# Designing a nanobody against a mycobacterial O-methyltransferase

The target is a family 3 O-methyltransferase from Mycobacterium, possibly a single domain of it.

Target sequence: MAGPVDFVLLDGWKDMYLPVVKLLEPQLSPGALIVADNTEMADTQPYLDYVRNTENGYVSVNFRAREADSMEISCRV

Starting nanobody, numbered sequentially along the chain: QVQLQESGGGLVQAGGSLRLSCAASGRLSDIQATGWFRQAPGKEREFVAAVSSTTGRTYNADSVKGRFTISRDNAKNTVSLQMNSLKPEDTAVYYCAATPFGTRIRPDELYWGQGTQVTVSS

Here is the predicted structure of the unmutated complex.
């Protein structure tokens, strides 16, 4: 039995964040949250560009958890 | 617990067509979505297309929109990629990938096939 995905944590290969989200999009429910760790790293920039563009169906915010670490939280709209 | 096996790759002339298939076996209830990535020599792996295992909704990368069609046959547990109007730029190893169910999904925890070579000659 399968249900829609309502929460995703991205942690691991930063350059795979965007490809993974693209694979998951058909399963994301409205209001689903995606938390991406280590978004201060440059390899996450293609992902950040994608989810920060509301025309792609996300609303996003970034916050710093520590001095050299940040997270991006995106909500599927 | 899920094995993915691609088939259907080969050599084709520009403007031609190929149909790739991805057969899934093992714990199939773990799969939420299945898709295709590709990697040309010396380049990063890039997303091609994906289809939902439950809704049938599809997503295509802009570079292949209008030329490639992804589809799923639930009875055969296969996902296919119909590739039309092929260009030399489509030359790559094509990988089938699937997501497990769960609330925590990491890129390195996807199920991956071994890849199938597609070569488009001019």
């Amino acid at each position: 039995m399968a249900g829609p995905v309502d929460f995703v944590l991205l942690d691991g290969w930063k350059d795979m964040y965007l490809p993974v989200v693209k694979l998951l999009e058909p399963q994301l429910s409205p209001g689903a949250l995606i938390v991406a760790d280590n978004t201060e790293m440059a390899d996450t920039q293609p992902y950040l560009d994608y989810v920060r563009n509301t025309e792609n169906g996300y609303v996003s915010v970034n916050f710093r958890a520590r001095e050299a670490d940040s997270m991006e939280i995106s909500c599927r709209v | 617990q899920v094995q993915l096996q691609e088939s259907g790759g080969g050599l084709v002339q520009a403007g031609g067509s190929l149909r790739l298939s991805c057969a899934a076996s093992g714990r199939l209830s773990d799969i939420q979505a299945t898709g295709w990535f590709r990697q040309a020599p010396g380049k990063e792996r890039e997303f091609v297309a994906a289809v939902s295992s439950t809704t049938g909704r599809t997503y295509n990368a802009d570079s292949v929109k209008g030329r490639f069609t992804i589809s799923r046959d639930n009875a055969k547990n296969t996902v296919s990629l119909q590739m039309n109007s092929l260009k030399p730029e489509d030359t790559a190893v094509y990988y089938c990938a699937a997501t497990p169910f769960g609330t925590r999904i990491r890129p390195d925890e996807l199920y991956w096939g071994q890849g199938t070579q597609v070569t488009v000659s001019s």

All structures and binding outcomes here are computed predictions rather than measurements.

## 1. F101->P

What happens when proline replaces an aromatic residue in the binder's CDR3?

Result: The mutant ranks about the same. Neither design has a reliable pose, so there are no contacts to compare. The starting sequence remains the template, the best design so far.

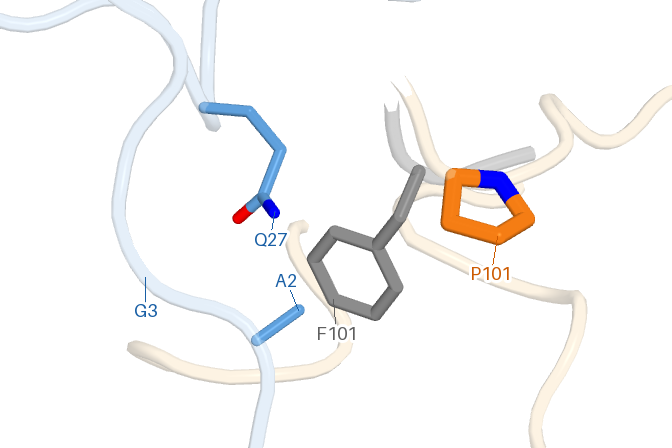
F101->P near target A2, G3 and Q27, with the old side chain gray, the new one orange and target residues blue. The close-ups each come from a single predicted structure, whose polar contacts are dashed; the text follows the consensus of the predictions, so the two can differ.

## 2. S52->F + R57->S + P107->R

What if CDR2 gains a ring and loses a positive charge, while CDR3 gains an arginine?

Result: This combination ranks worse and is dropped. The binder still finds no convincing position, so contacts cannot explain the decline.

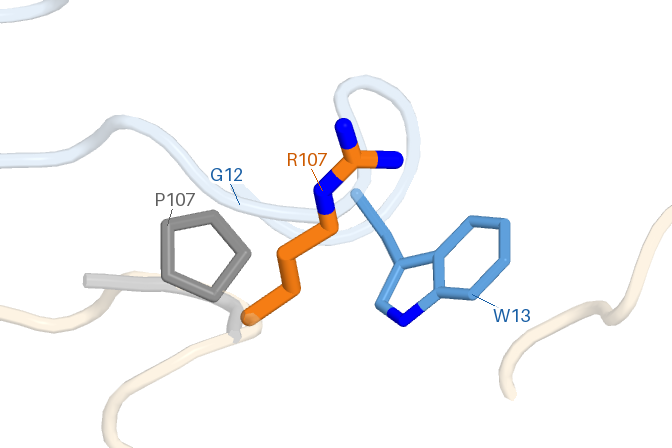
P107->R near target G12 and W13, with the old binder overlaid on the new pose.

## 3. A50->V + Y59->L + I105->L

How do two aliphatic substitutions in CDR2 and one in CDR3 fare?

Result: They rank worse and are discarded. Placement stays uncertain, leaving no structural explanation.

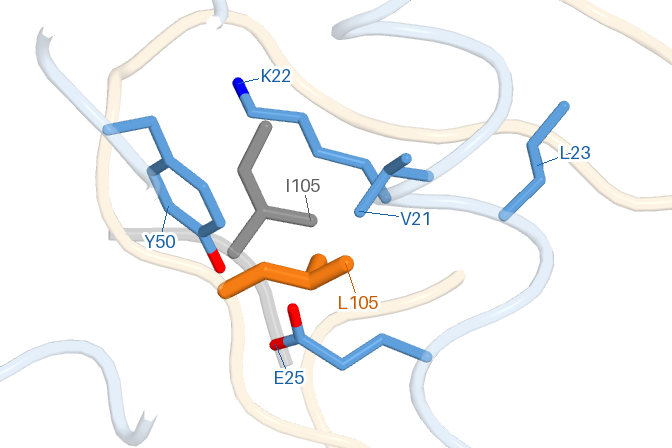
I105->L near target K22, L23 and E25, with the old binder overlaid on the new pose.

## 4. A97->F

What does a bulky ring do at the base of CDR3?

Result: The mutant ranks worse, again without a dependable pose to show why. The template is unchanged.

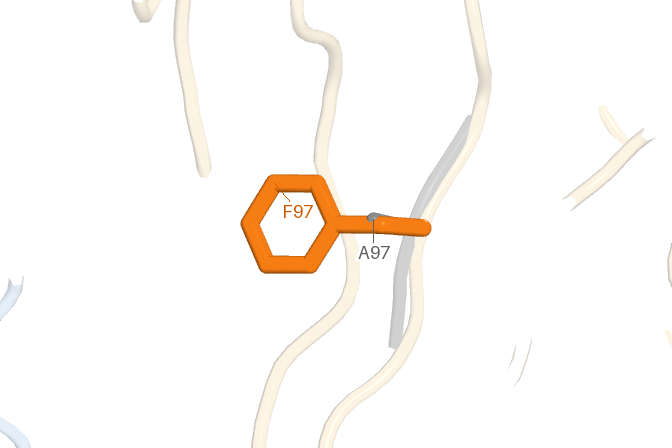
A97->F with the old binder overlaid on the new pose and no target residue close enough to draw.

## 5. A33->I + Y59->N + L110->Y

Suppose CDR1 gains an isoleucine, CDR2 loses a tyrosine and CDR3 gains one?

Result: The mutant ranks better and becomes the template. A credible pose emerges, with binder Y110 resting against target V20, L23 and L24. Its broad ring plausibly suits this hydrophobic helix face. Binder N59 grazes target K22, E25 and P26, while I33 makes no consistent contact. The three arrive together, so none can claim the gain alone.

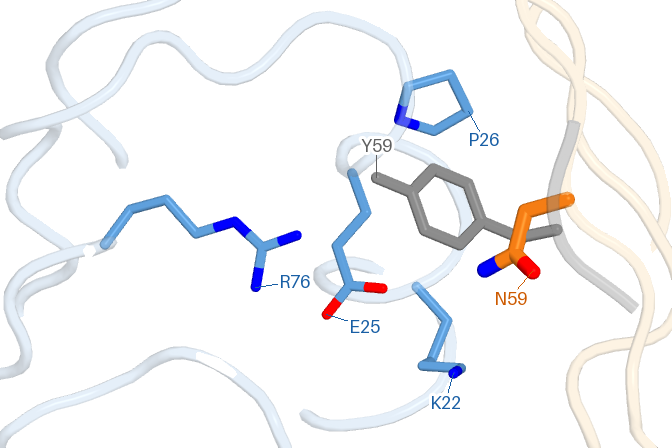
Y59->N beside target K22, E25 and P26.

## 6. R106->S

What follows from shortening a charged CDR3 side chain to serine?

Result: The ranking hardly moves, and the template stays. Arginine and serine both just brush target L9, suggesting that this side chain contributes little here. Elsewhere, binder N59 settles against target P26.

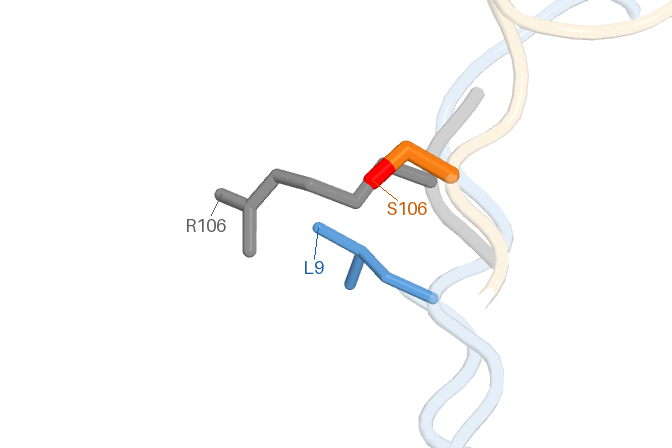
R106->S beside target L9.

## 7. S52->A + T55->I + F101->H

What if CDR2 gives up two hydroxyls and a CDR3 ring becomes more polar?

Result: The mutant ranks far worse and is set aside. In the template, binder S52 lies against target P26, T55 skims the same proline, and F101 contacts target A2. The mutant has no reliable pose, and any of the three mutations could be responsible.

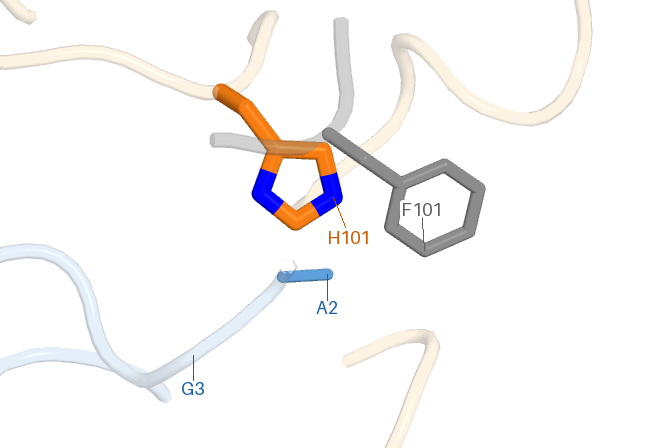
F101->H overlaid on the template's pose, near target A2 and G3.

## 8. I105->T

How does threonine compare with isoleucine in the middle of CDR3?

Result: It ranks far worse, so isoleucine stays. Binder I105 nestles among target V5, V8 and L24, while its backbone hydrogen-bonds to target F7 and L9, pairing with their strand. With threonine, the pose is no longer convincing. A smaller, polar side chain probably fits this greasy patch poorly, which could unsettle the backbone pairing too.

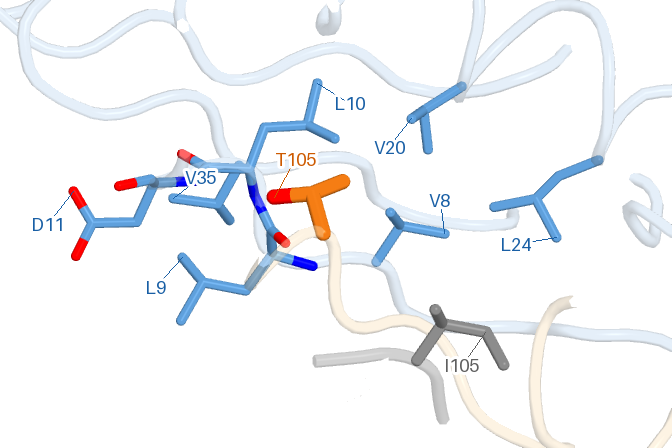
I105->T overlaid on the template's pose, near target V8, L9, V20 and L24.

## 9. L28->F + T99->L + T103->D

What comes of adding hydrophobic bulk to CDR1 and CDR3, along with an acid in CDR3?

Result: The mutant ranks worse and is not kept. Binder T103 makes backbone hydrogen bonds with target D6 and F7. D103 loses them and puts a negative charge near target D6, a likely cost, though not an isolated one.

Binder L99 contacts target L24 more fully than threonine does, but Y110 loses that same partner. Position 28 has no consistent contact either way. Binder N59 gains a hydrogen bond to the target K22 backbone and contact with P26, so added contacts do not guarantee a better design.

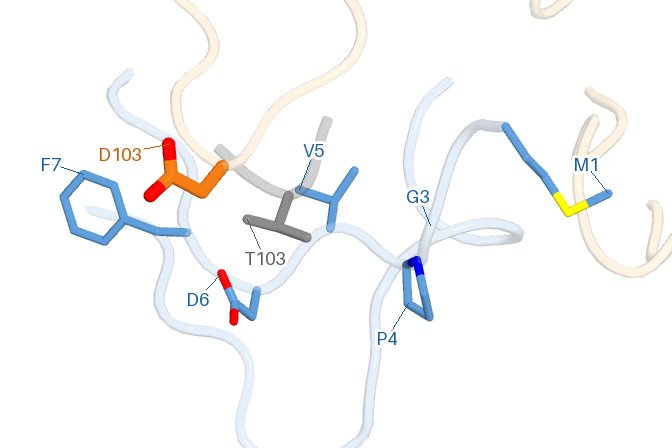
T103->D beside target V5, D6 and F7.

## 10. R104->L

What happens when leucine takes the place of this CDR3 arginine?

Result: The mutant ranks far worse, and R104 is retained. The binder's arginine lies against target F7, whereas leucine leaves no trustworthy pose. Leucine might seem a natural partner for an aromatic ring, and the contacts do not explain the size of this loss.

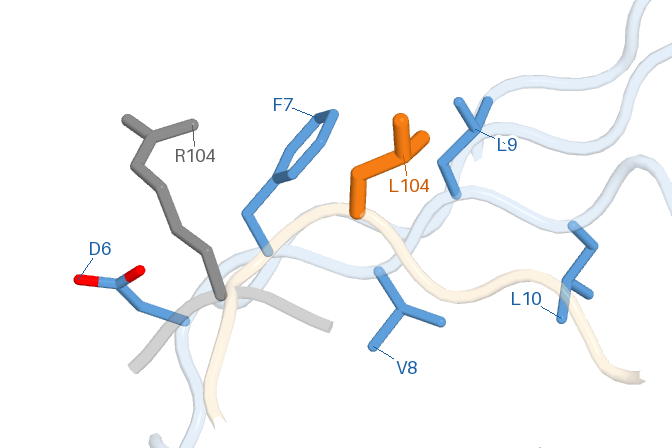
R104->L overlaid on the template's pose, near target D6, F7 and V8.

## 11. S53->G + T54->S + N59->D

How does CDR2 respond to two smaller residues and a new negative charge?

Result: This mutant ranks better, and all three mutations enter the template. Where binder N59 only grazes the helix, D59 forms a salt bridge with target K22, although it also sits near the like-charged target E25. Binder G53, like the serine it replaces, has no steady contact, and S54 now brushes target P4.

Binder T55 gains a hydrogen bond to the target P26 backbone, and binder E44 is no longer close to the acidic target D15. The salt bridge is a plausible contributor, but the credit belongs to the set.

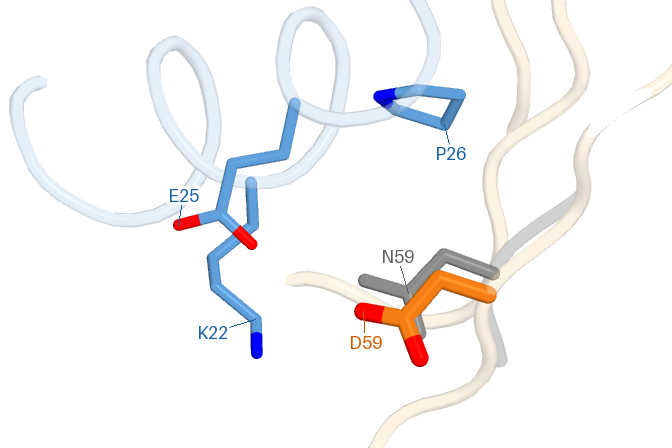
N59->D beside target K22, E25 and P26.

## 12. G35->D + R104->T + P107->L

What if an acid enters CDR1 while CDR3 exchanges arginine for threonine and proline for leucine?

Result: The combination ranks worse, leaving the template in place. The pose shifts, and binder position 35 goes from grazing target L23 to grazing M16. Binder T104 still lies against target F7, so that contact does not require arginine. Binder P107 contacts target L9 and D11, whereas L107 makes a backbone hydrogen bond with L9 and reaches L10, M16, Y17 and V20.

Binder Q32 and I33 pick up target L24, F47 picks up target M16, and E44 moves away from the like-charged target D43. However, framework R45 loses its salt bridge to target D15 and its contact with M16, which may outweigh the gains.

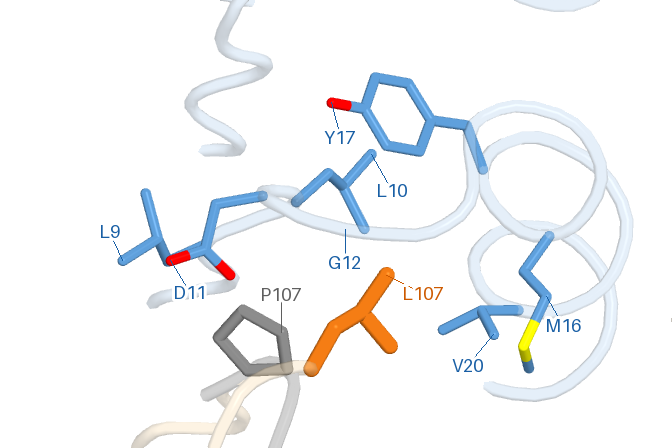
P107->L near target L9, L10, M16, Y17 and V20.

## 13. V51->A

What is the effect of trimming this CDR2 valine?

Result: The two designs rank about level, and valine stays. Either residue makes only glancing contact with target P26. Binder Y110 trades target L23 and L24 for contact with L10 and a hydrogen bond to the L9 backbone, with no evident net benefit.

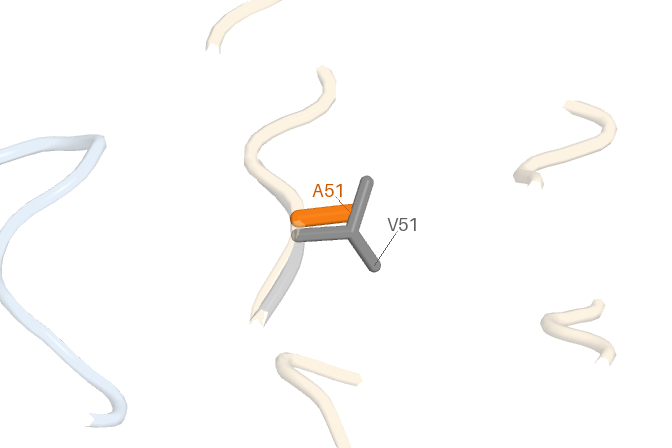
V51->A, with no target residue close enough to draw.

## 14. T55->M + R57->W + Y110->L

What if CDR2 takes two large hydrophobic residues and position 110 returns to leucine?

Result: The mutant ranks far worse and is abandoned. In the template, binder T55 hydrogen-bonds to the target P26 backbone, R57 rests on that proline, and Y110 covers target V20, L23 and L24. No reliable pose survives the mutations. This fits a role for Y110, but the CDR2 changes could equally be at fault.

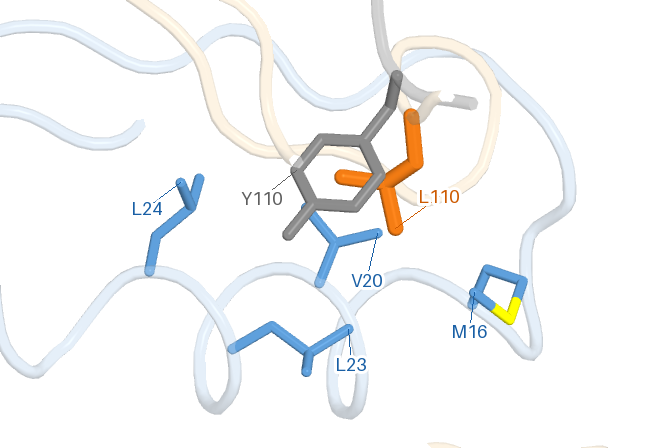
Y110->L overlaid on the template's pose, near target V20, L23 and L24.

## 15. P107->E

How does glutamate fare in place of this CDR3 proline?

Result: It ranks better, giving a new template. Binder P107 rests against target L9 and D11, but proline has no backbone NH to donate. E107 adds a backbone hydrogen bond with L9, extending the strand pairing. It also contacts target L10, G12 and V20 and hydrogen-bonds to the backbone of D11, G12 and W13.

Leucine makes the L9 bond too, in a mutant that ranks worse with two other mutations, so glutamate's advantage may lie in its bonds to this loop. Binder R106 now lies against target L9 and forms a salt bridge with D11. The gain comes despite binder E107 and D108 sitting near that same acid, and I105 losing target V8.

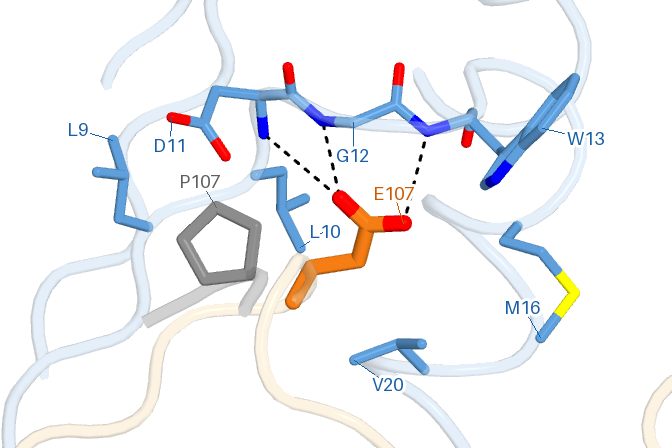
P107->E beside target L9, D11, G12 and W13.

## 16. T34->M + F101->L + R106->S

What happens with methionine in CDR1, and leucine and serine in CDR3?

Result: The mutant ranks far worse and is not adopted, as its pose becomes unreliable. In the template, binder T34 only skims target L23 and Q27, and F101 skims A2, but R106 contacts target L9 and pairs with D11. R106->S is neutral in mutant 6, before that salt bridge exists. Arginine may matter more beside E107, although the other two mutations prevent a firm conclusion.

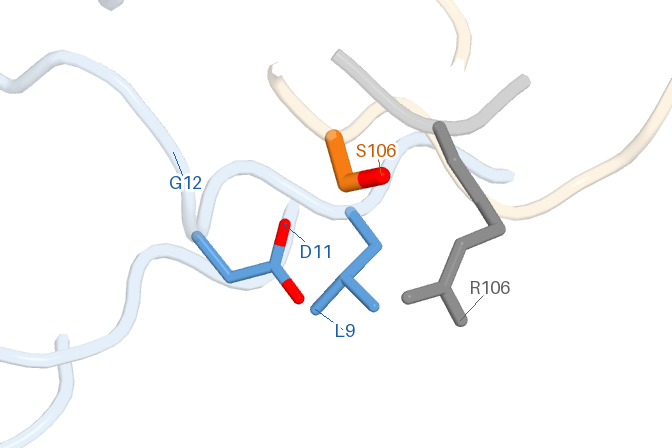
R106->S overlaid on the template's pose, near target L9, D11 and G12.

## The best design and what the target favors

Mutant 15 is the best overall, carrying A33->I + S53->G + T54->S + Y59->D + P107->E + L110->Y. It ranks far better than the start, with moderate confidence in its predicted interface.

Final sequence: QVQLQESGGGLVQAGGSLRLSCAASGRLSDIQITGWFRQAPGKEREFVAAVSGSTGRTDNADSVKGRFTISRDNAKNTVSLQMNSLKPEDTAVYYCAATPFGTRIREDEYYWGQGTQVTVSS

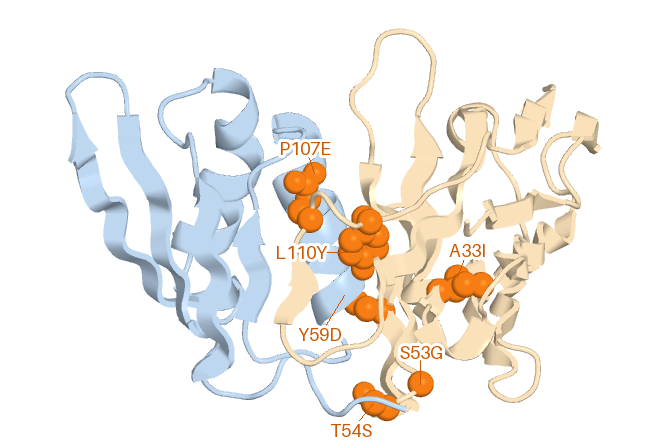
The whole final complex, with the target pale blue, the binder pale orange and side chains that differ from the start as orange spheres.

The predictions favor a CDR3 that pairs with the target's strand at D6, F7 and L9 through the backbone of binder positions 103, 105 and 107. Single mutations give the clearest evidence: hydrophobic isoleucine over threonine at 105, arginine over leucine at 104, and glutamate over proline at 107, where it bonds to the target's D11–W13 loop.

Support for the rest comes from combined mutations or contacts alone. An aromatic binder Y110 covers target V20, L23 and L24, while framework F37, F47 and W112 meet the same helix. Binder A50, S52, T55 and R57 surround target P26, with the small, polar T55 bonding to its backbone. Complementary charges join binder D59 to target K22, R45 to D15, and R106 to D11.

The predictions argue against a small polar residue at binder 105 or leucine at 104. More tentatively, they disfavor an acid at 103 facing target D6, bulky replacements around target P26, and removing R106 once it pairs with D11.